# A nanobody interface with a metal-binding protein from Bacillota

The starting design was a nanobody that lay against a Bacillota metal-binding protein through CDR2, CDR3 and part of its framework.

Target sequence: MEYSVENFKVQAKKFGFSNASELNTNALVFMPEVRQMCNSDLCHSYNKNWMCPPAIGSLENASQKVKDYSFGMIVQTTAQMEDEFDYETIQSTETKHKHNFQKLITELKKEYPEILPMSSGTCSICNKCTYPEQPCRFPDKAFGSMESYGLWVSKVCELSSIPYYYGKNTLTFTSCYLLK

Starting nanobody: EVQLVESGGGVVQPGRSLRLSCAASGFTFKGNALHWVRQAPGKGLEWIGNIFSPGLTDYNPSLKSLVTISRDDSTNTLYLQMNSLRAEDTAIYYCARSSGSSGQQPSTPGYFDSWGKGTLVTVSS

All structures and binding effects were computed rather than measured. Numbering is sequential along each chain, not by an antibody scheme.

In CDR2, F52, L56 and D58 gathered around target W152. CDR3 reached from target E147 to E84 and I90, and framework W47 rested on target Y164 and Y165. Each nanobody variant was made from, and compared with, the best design so far, termed the reference.

## The W152 patch and the CDR3 loop

F52Y and Y111W, applied to the starting design, yielded a binder of about equal predicted strength. Y52 lost target L42, while the larger W111 added target L171 and F173 to its contact with I90. Neither mutation was kept.

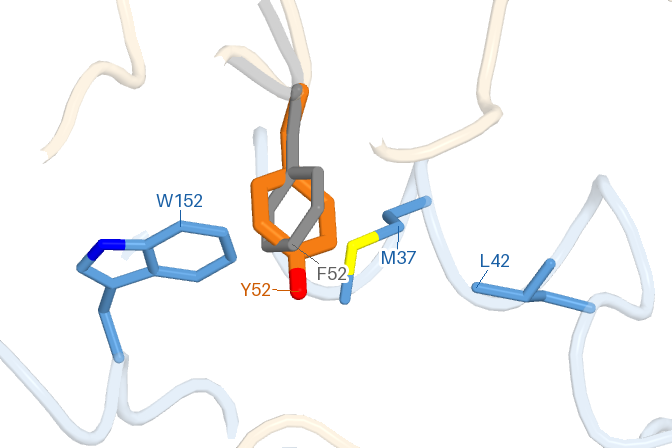
F52Y near target M37, L42 and W152, with the old side chain gray, the new orange and target residues blue. Throughout, dashed lines are the polar contacts of just the one model drawn; the text counts only contacts that most of the models share.

S101F with Q104S was predicted to bind more tightly, and became the reference. Where serine had grazed target C43, F101 covered the hydrophobic target residues M37, L42 and W152 and made a backbone hydrogen bond with L42. S104 exchanged contacts with target V153 and T174 for hydrogen bonds to E147 and the S120 backbone. Either change could have supplied the gain.

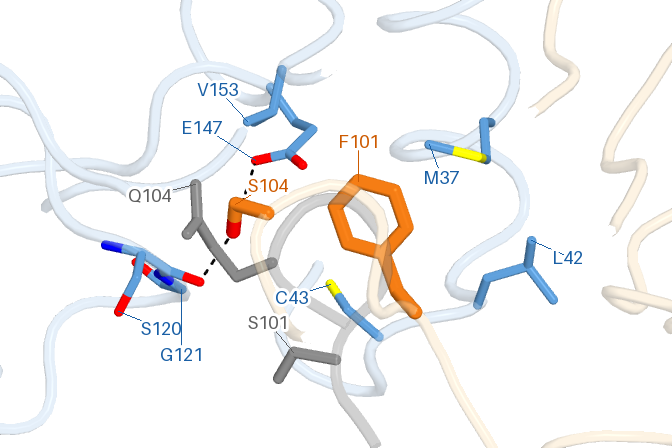
Q104S and S101F near target M37, L42, S120 and E147.

The computed effect of G31D, S104A and P109E was to reduce binding. A104 lost the serine's hydrogen bonds, E109 left target E84 and F85 for Y165, K168 and N169, and D31 remained peripheral. The pose shifted, possibly because a carboxylate was unwelcome beside target E84.

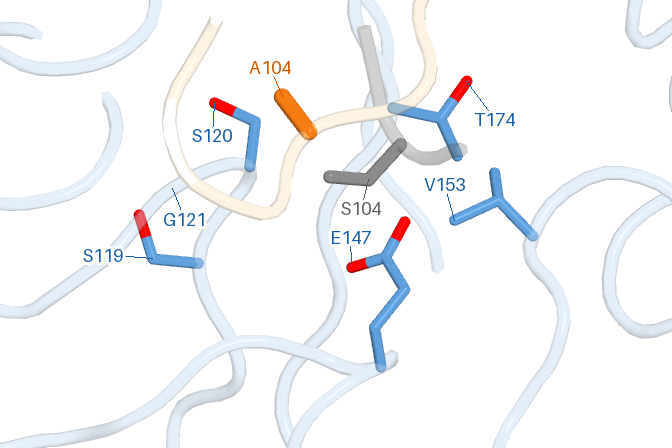
S104A near target S120, E147 and V153.

In the G103Q, P109S and Y111V variant, the predicted hold on the target was weaker. Q103 added hydrogen bonds to target E147, V153 and S154, but S109 lost target F85 and V111 lost target I90. The new polar contacts may not have repaid the lost hydrophobic packing.

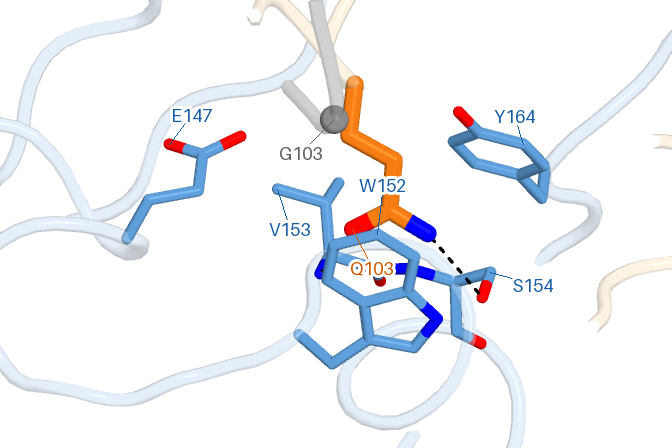
G103Q near target E147, W152, V153, S154 and Y164.

## CDR2 and the surface around target M31

When given L56W and G103Y, the nanobody was expected to bind less strongly. L56 had fitted among target M31, E33, V34, M37 and W152; in a shifted pose, tryptophan met V29, M31 and K155. Y103 traded a backbone hydrogen bond to target Y164 for packing on F173. The rings may have been too bulky for the original arrangement.

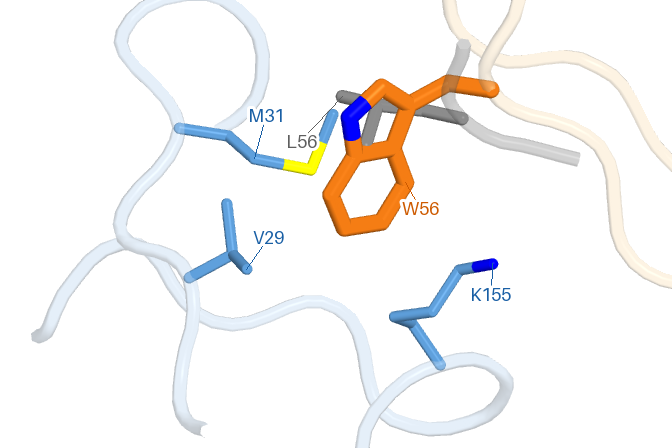
L56W near target V29, M31 and K155, with the old binder superimposed on the new pose.

Following G55R and L56V, the modelled complex was about equally stable, and the reference stood. R55 formed a salt bridge with target E33, whereas the shorter V56 retained only target W152. The charge pair may have offset the reduced packing.

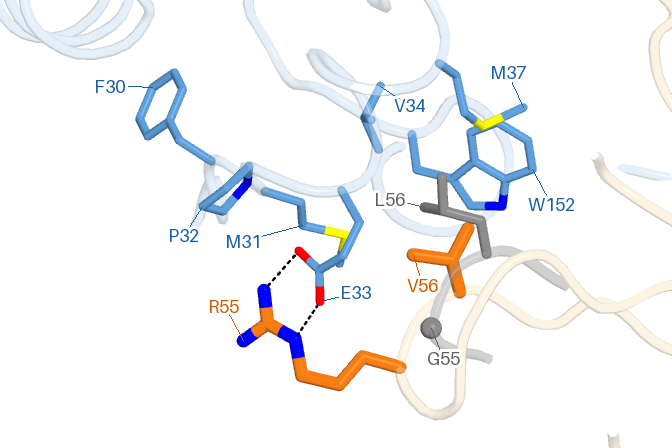
L56V and G55R near target M31, E33, V34, M37 and W152.

## CDR3 between target L42 and F85

F101G, S104D and P109L together yielded a looser binder in the prediction. G101 gave up the aromatic packing, D104 lost the hydrogen bonds to target S120 and E147, and L109 kept target E84 but not F85. The costs of these losses could not be separated.

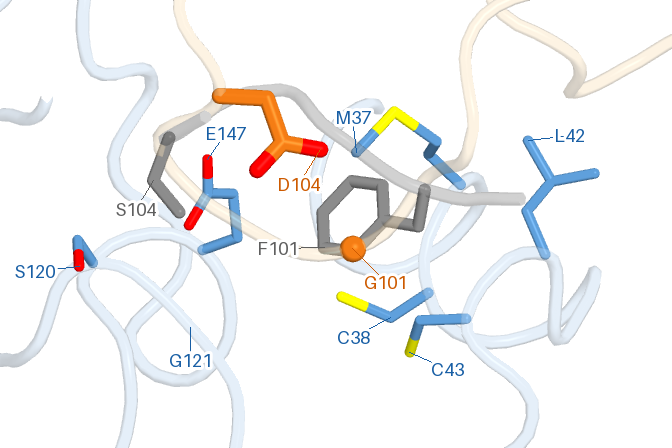
S104D and F101G near target M37, L42, S120 and E147.

G103L with P109L was computed to be looser than the reference. L103 replaced the backbone hydrogen bond to target Y164 with packing against M37 and L42, while binder F52 lost target L42, suggesting competition for that surface. L109 again missed target F85.

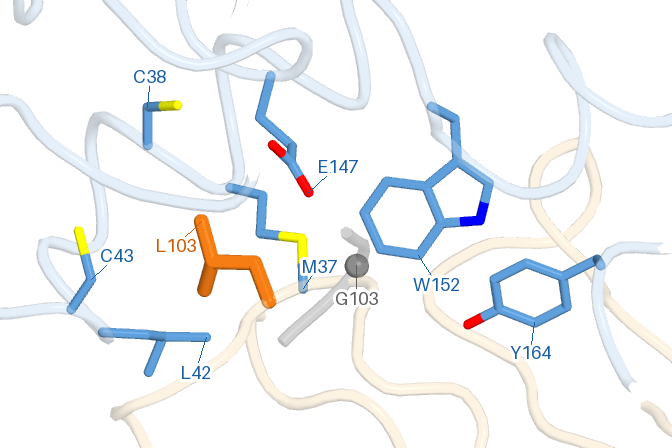
G103L near target M37, L42, W152 and Y164.

F101G and G110A did essentially nothing to predicted binding and were not retained. The phenyl ring's packing was lost, while A110 exchanged backbone hydrogen bonds for packing on target F85 and Y87. Either alanine compensated, or F101 mattered less than its contacts suggested.

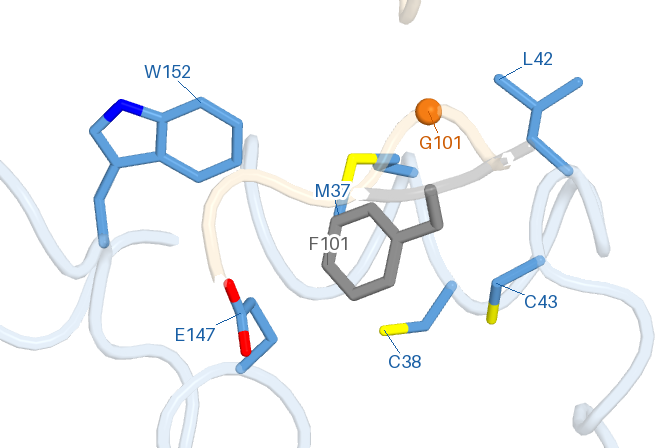
F101G near target M37, L42 and W152.

In the G31D, G103L and Q105N variant, the modelled hold was weaker. D31 reached target S40, L103 lay against target M37, E147 and W152, and N105 bonded to the target T172 backbone. Both 103 and 105 lost backbone hydrogen bonds to target Y164, and packing thinned elsewhere, which may have outweighed these additions.

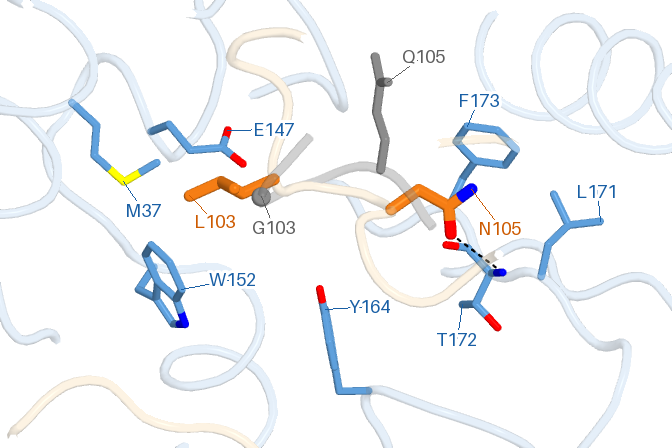
G103L and Q105N near target M37, W152, Y164, T172 and F173.

With G100D, S104D and Y111F, the nanobody was expected to bind about as strongly, leaving the reference unchanged. D100 only brushed the target, and D104 lost the serine's hydrogen bonds. F111 extended from target I90 onto L171 and F173, perhaps balancing that loss.

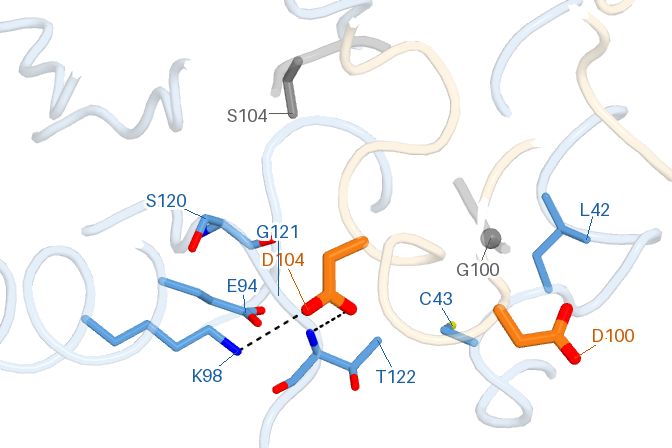
S104D and G100D near target L42, C43 and S120, with the old binder superimposed on the new pose.

Following G103M, P109I and G110A, the predicted complex was more stable, and this variant became the reference. Flexible M103 settled on target M37 and W152 in place of the hydrogen bond to Y164. I109 preserved contact with target E84 and F85, and A110 added packing on target F85 while keeping its backbone bond with E84. Greater hydrophobic burial plausibly outweighed the hydrogen bonds lost, although no mutation was tested alone.

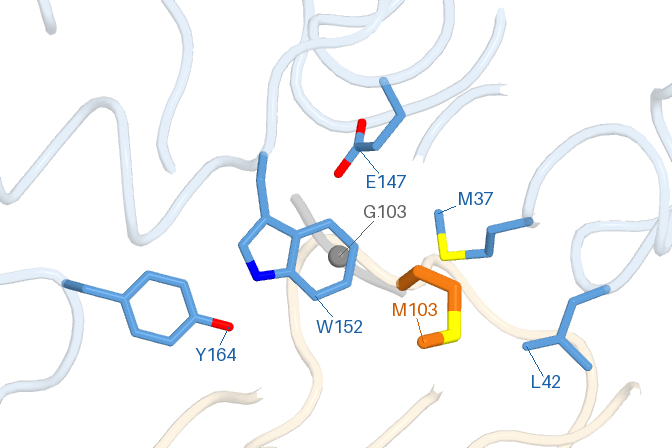
G103M near target M37, W152 and Y164.

S99G and I109V, applied to this new reference, yielded weaker predicted binding. Position 99 had no persistent target contact before or after. The shorter V109 lost target F85, and binder A110 lost its backbone bond with target E84. Reduced reach was a plausible cause, though glycine may also have loosened the loop.

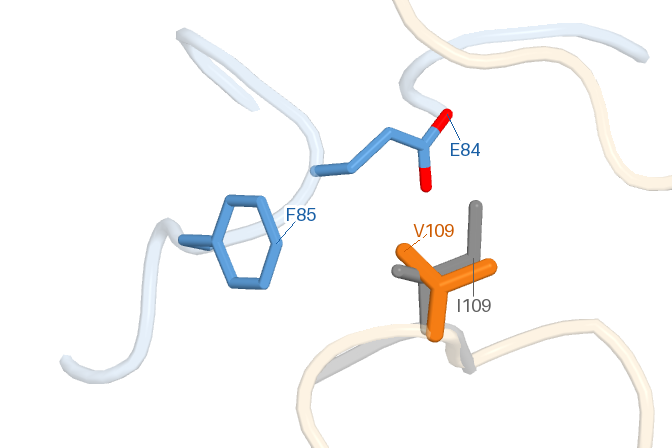
I109V near target E84 and F85.

The combination of G100M, S104I and Q105L was predicted to be looser than the reference. M100 gained packing on target L42 and C43, and L105 stayed on target F173. I104 touched target G121 but lost the hydrogen bonds to S120 and E147, suggesting that a branched hydrophobe suited this polar site poorly.

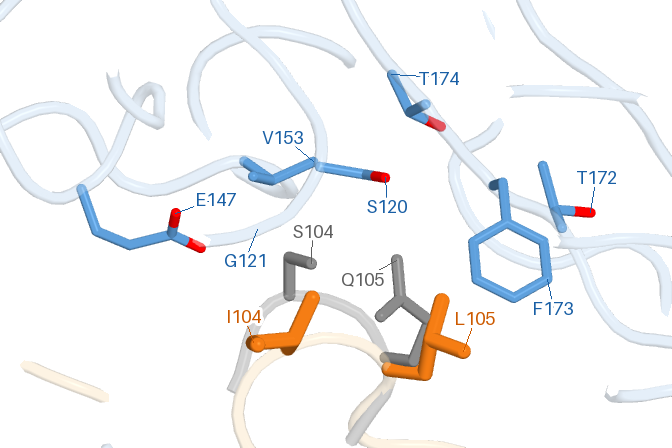
S104I and Q105L near target S120, G121, E147 and F173.

## Target M37, W152 and the flanking surfaces

The net effect of F52L and M103G on computed binding was negligible, and neither was kept. G103 vacated target M37 and W152, while L52 spread from target M37 onto E33, V34 and W152. CDR2 thus appeared able to cover surface that CDR3 released.

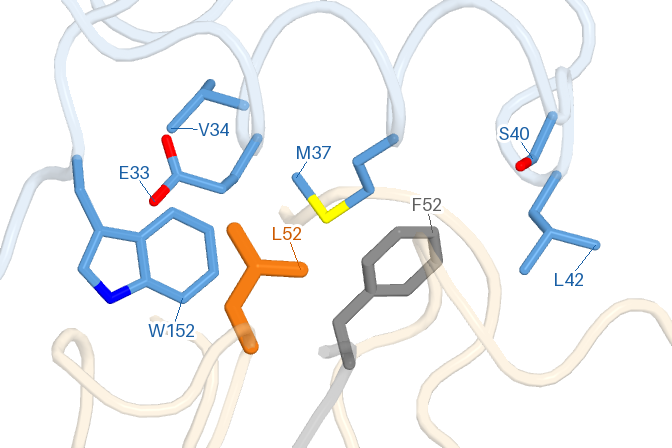
F52L near target E33, V34, M37 and W152.

In the G100K and Q105I variant, the predicted hold was essentially unchanged, and the reference stood. K100 reached target H44, and I105 rested on target F173 as glutamine had. Gains and losses elsewhere may have cancelled.

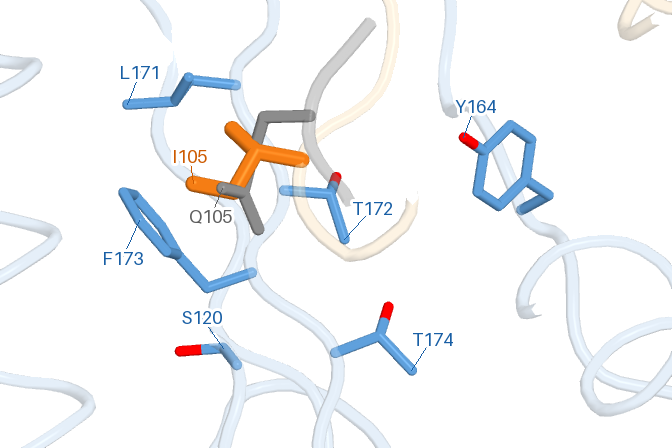
Q105I near target Y164, T172 and F173.

When given F52V, D58I and I109Y, the nanobody was expected to bind far less strongly. I58 remained against target W152 and Y164 but could not reproduce aspartate's hydrogen bonds to W152 and S154. V52 still touched target M37 and Y109 target F85, although binder S104 and Q105 lost contacts. Loss of the aspartate's bonds was a plausible cause, but was not isolated.

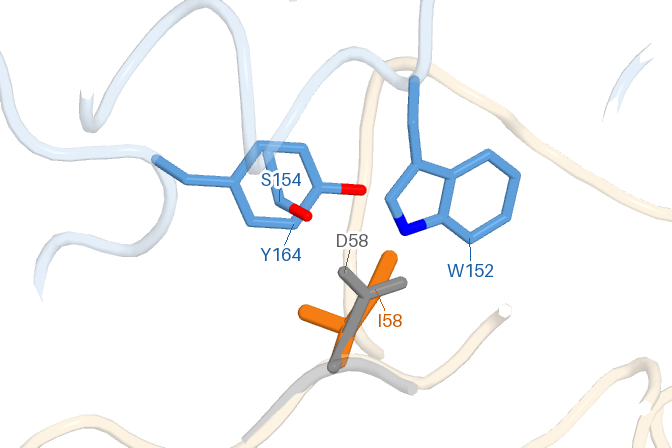
D58I near target W152, S154 and Y164.

## The whole interface

The best design carried S101F, G103M, Q104S, P109I and G110A, and was predicted to bind far better than the starting nanobody.

Final sequence: EVQLVESGGGVVQPGRSLRLSCAASGFTFKGNALHWVRQAPGKGLEWIGNIFSPGLTDYNPSLKSLVTISRDDSTNTLYLQMNSLRAEDTAIYYCARSSGFSMSQPSTIAYFDSWGKGTLVTVSS

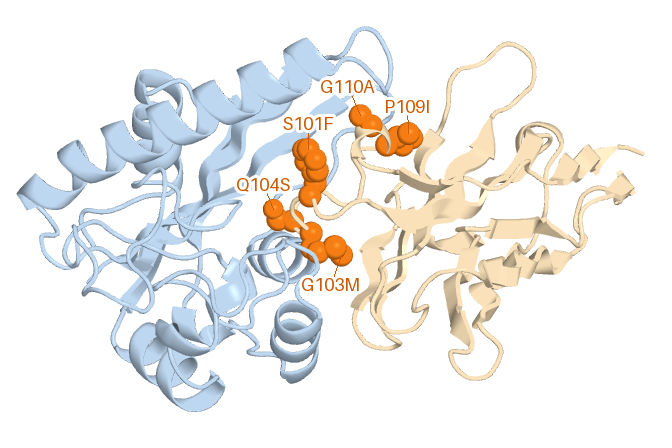
The final complex, with the target pale blue, the binder pale orange and side chains differing from the start as orange spheres.

Because mutations came in groups, preferences at single positions remained inferences. The predictions favored hydrophobic cover of target M37 and W152, supplied by binder F52, L56 and M103, with some freedom in which loop provided it. They also favored small polar side chains nearby: D58 for target W152 and S154, and S104 for target S120 and E147, although D104 was tolerated in one combination. At target E84 and F85 they favored binder I109 and A110, followed by an aromatic residue at 111 against target I90.

The predictions disfavored combinations that drew binder position 109 away from target F85, placed nonpolar residues at 58 or 104, or introduced large rings at both 56 and 103. Added contacts brought no dependable predicted gain when existing ones were displaced.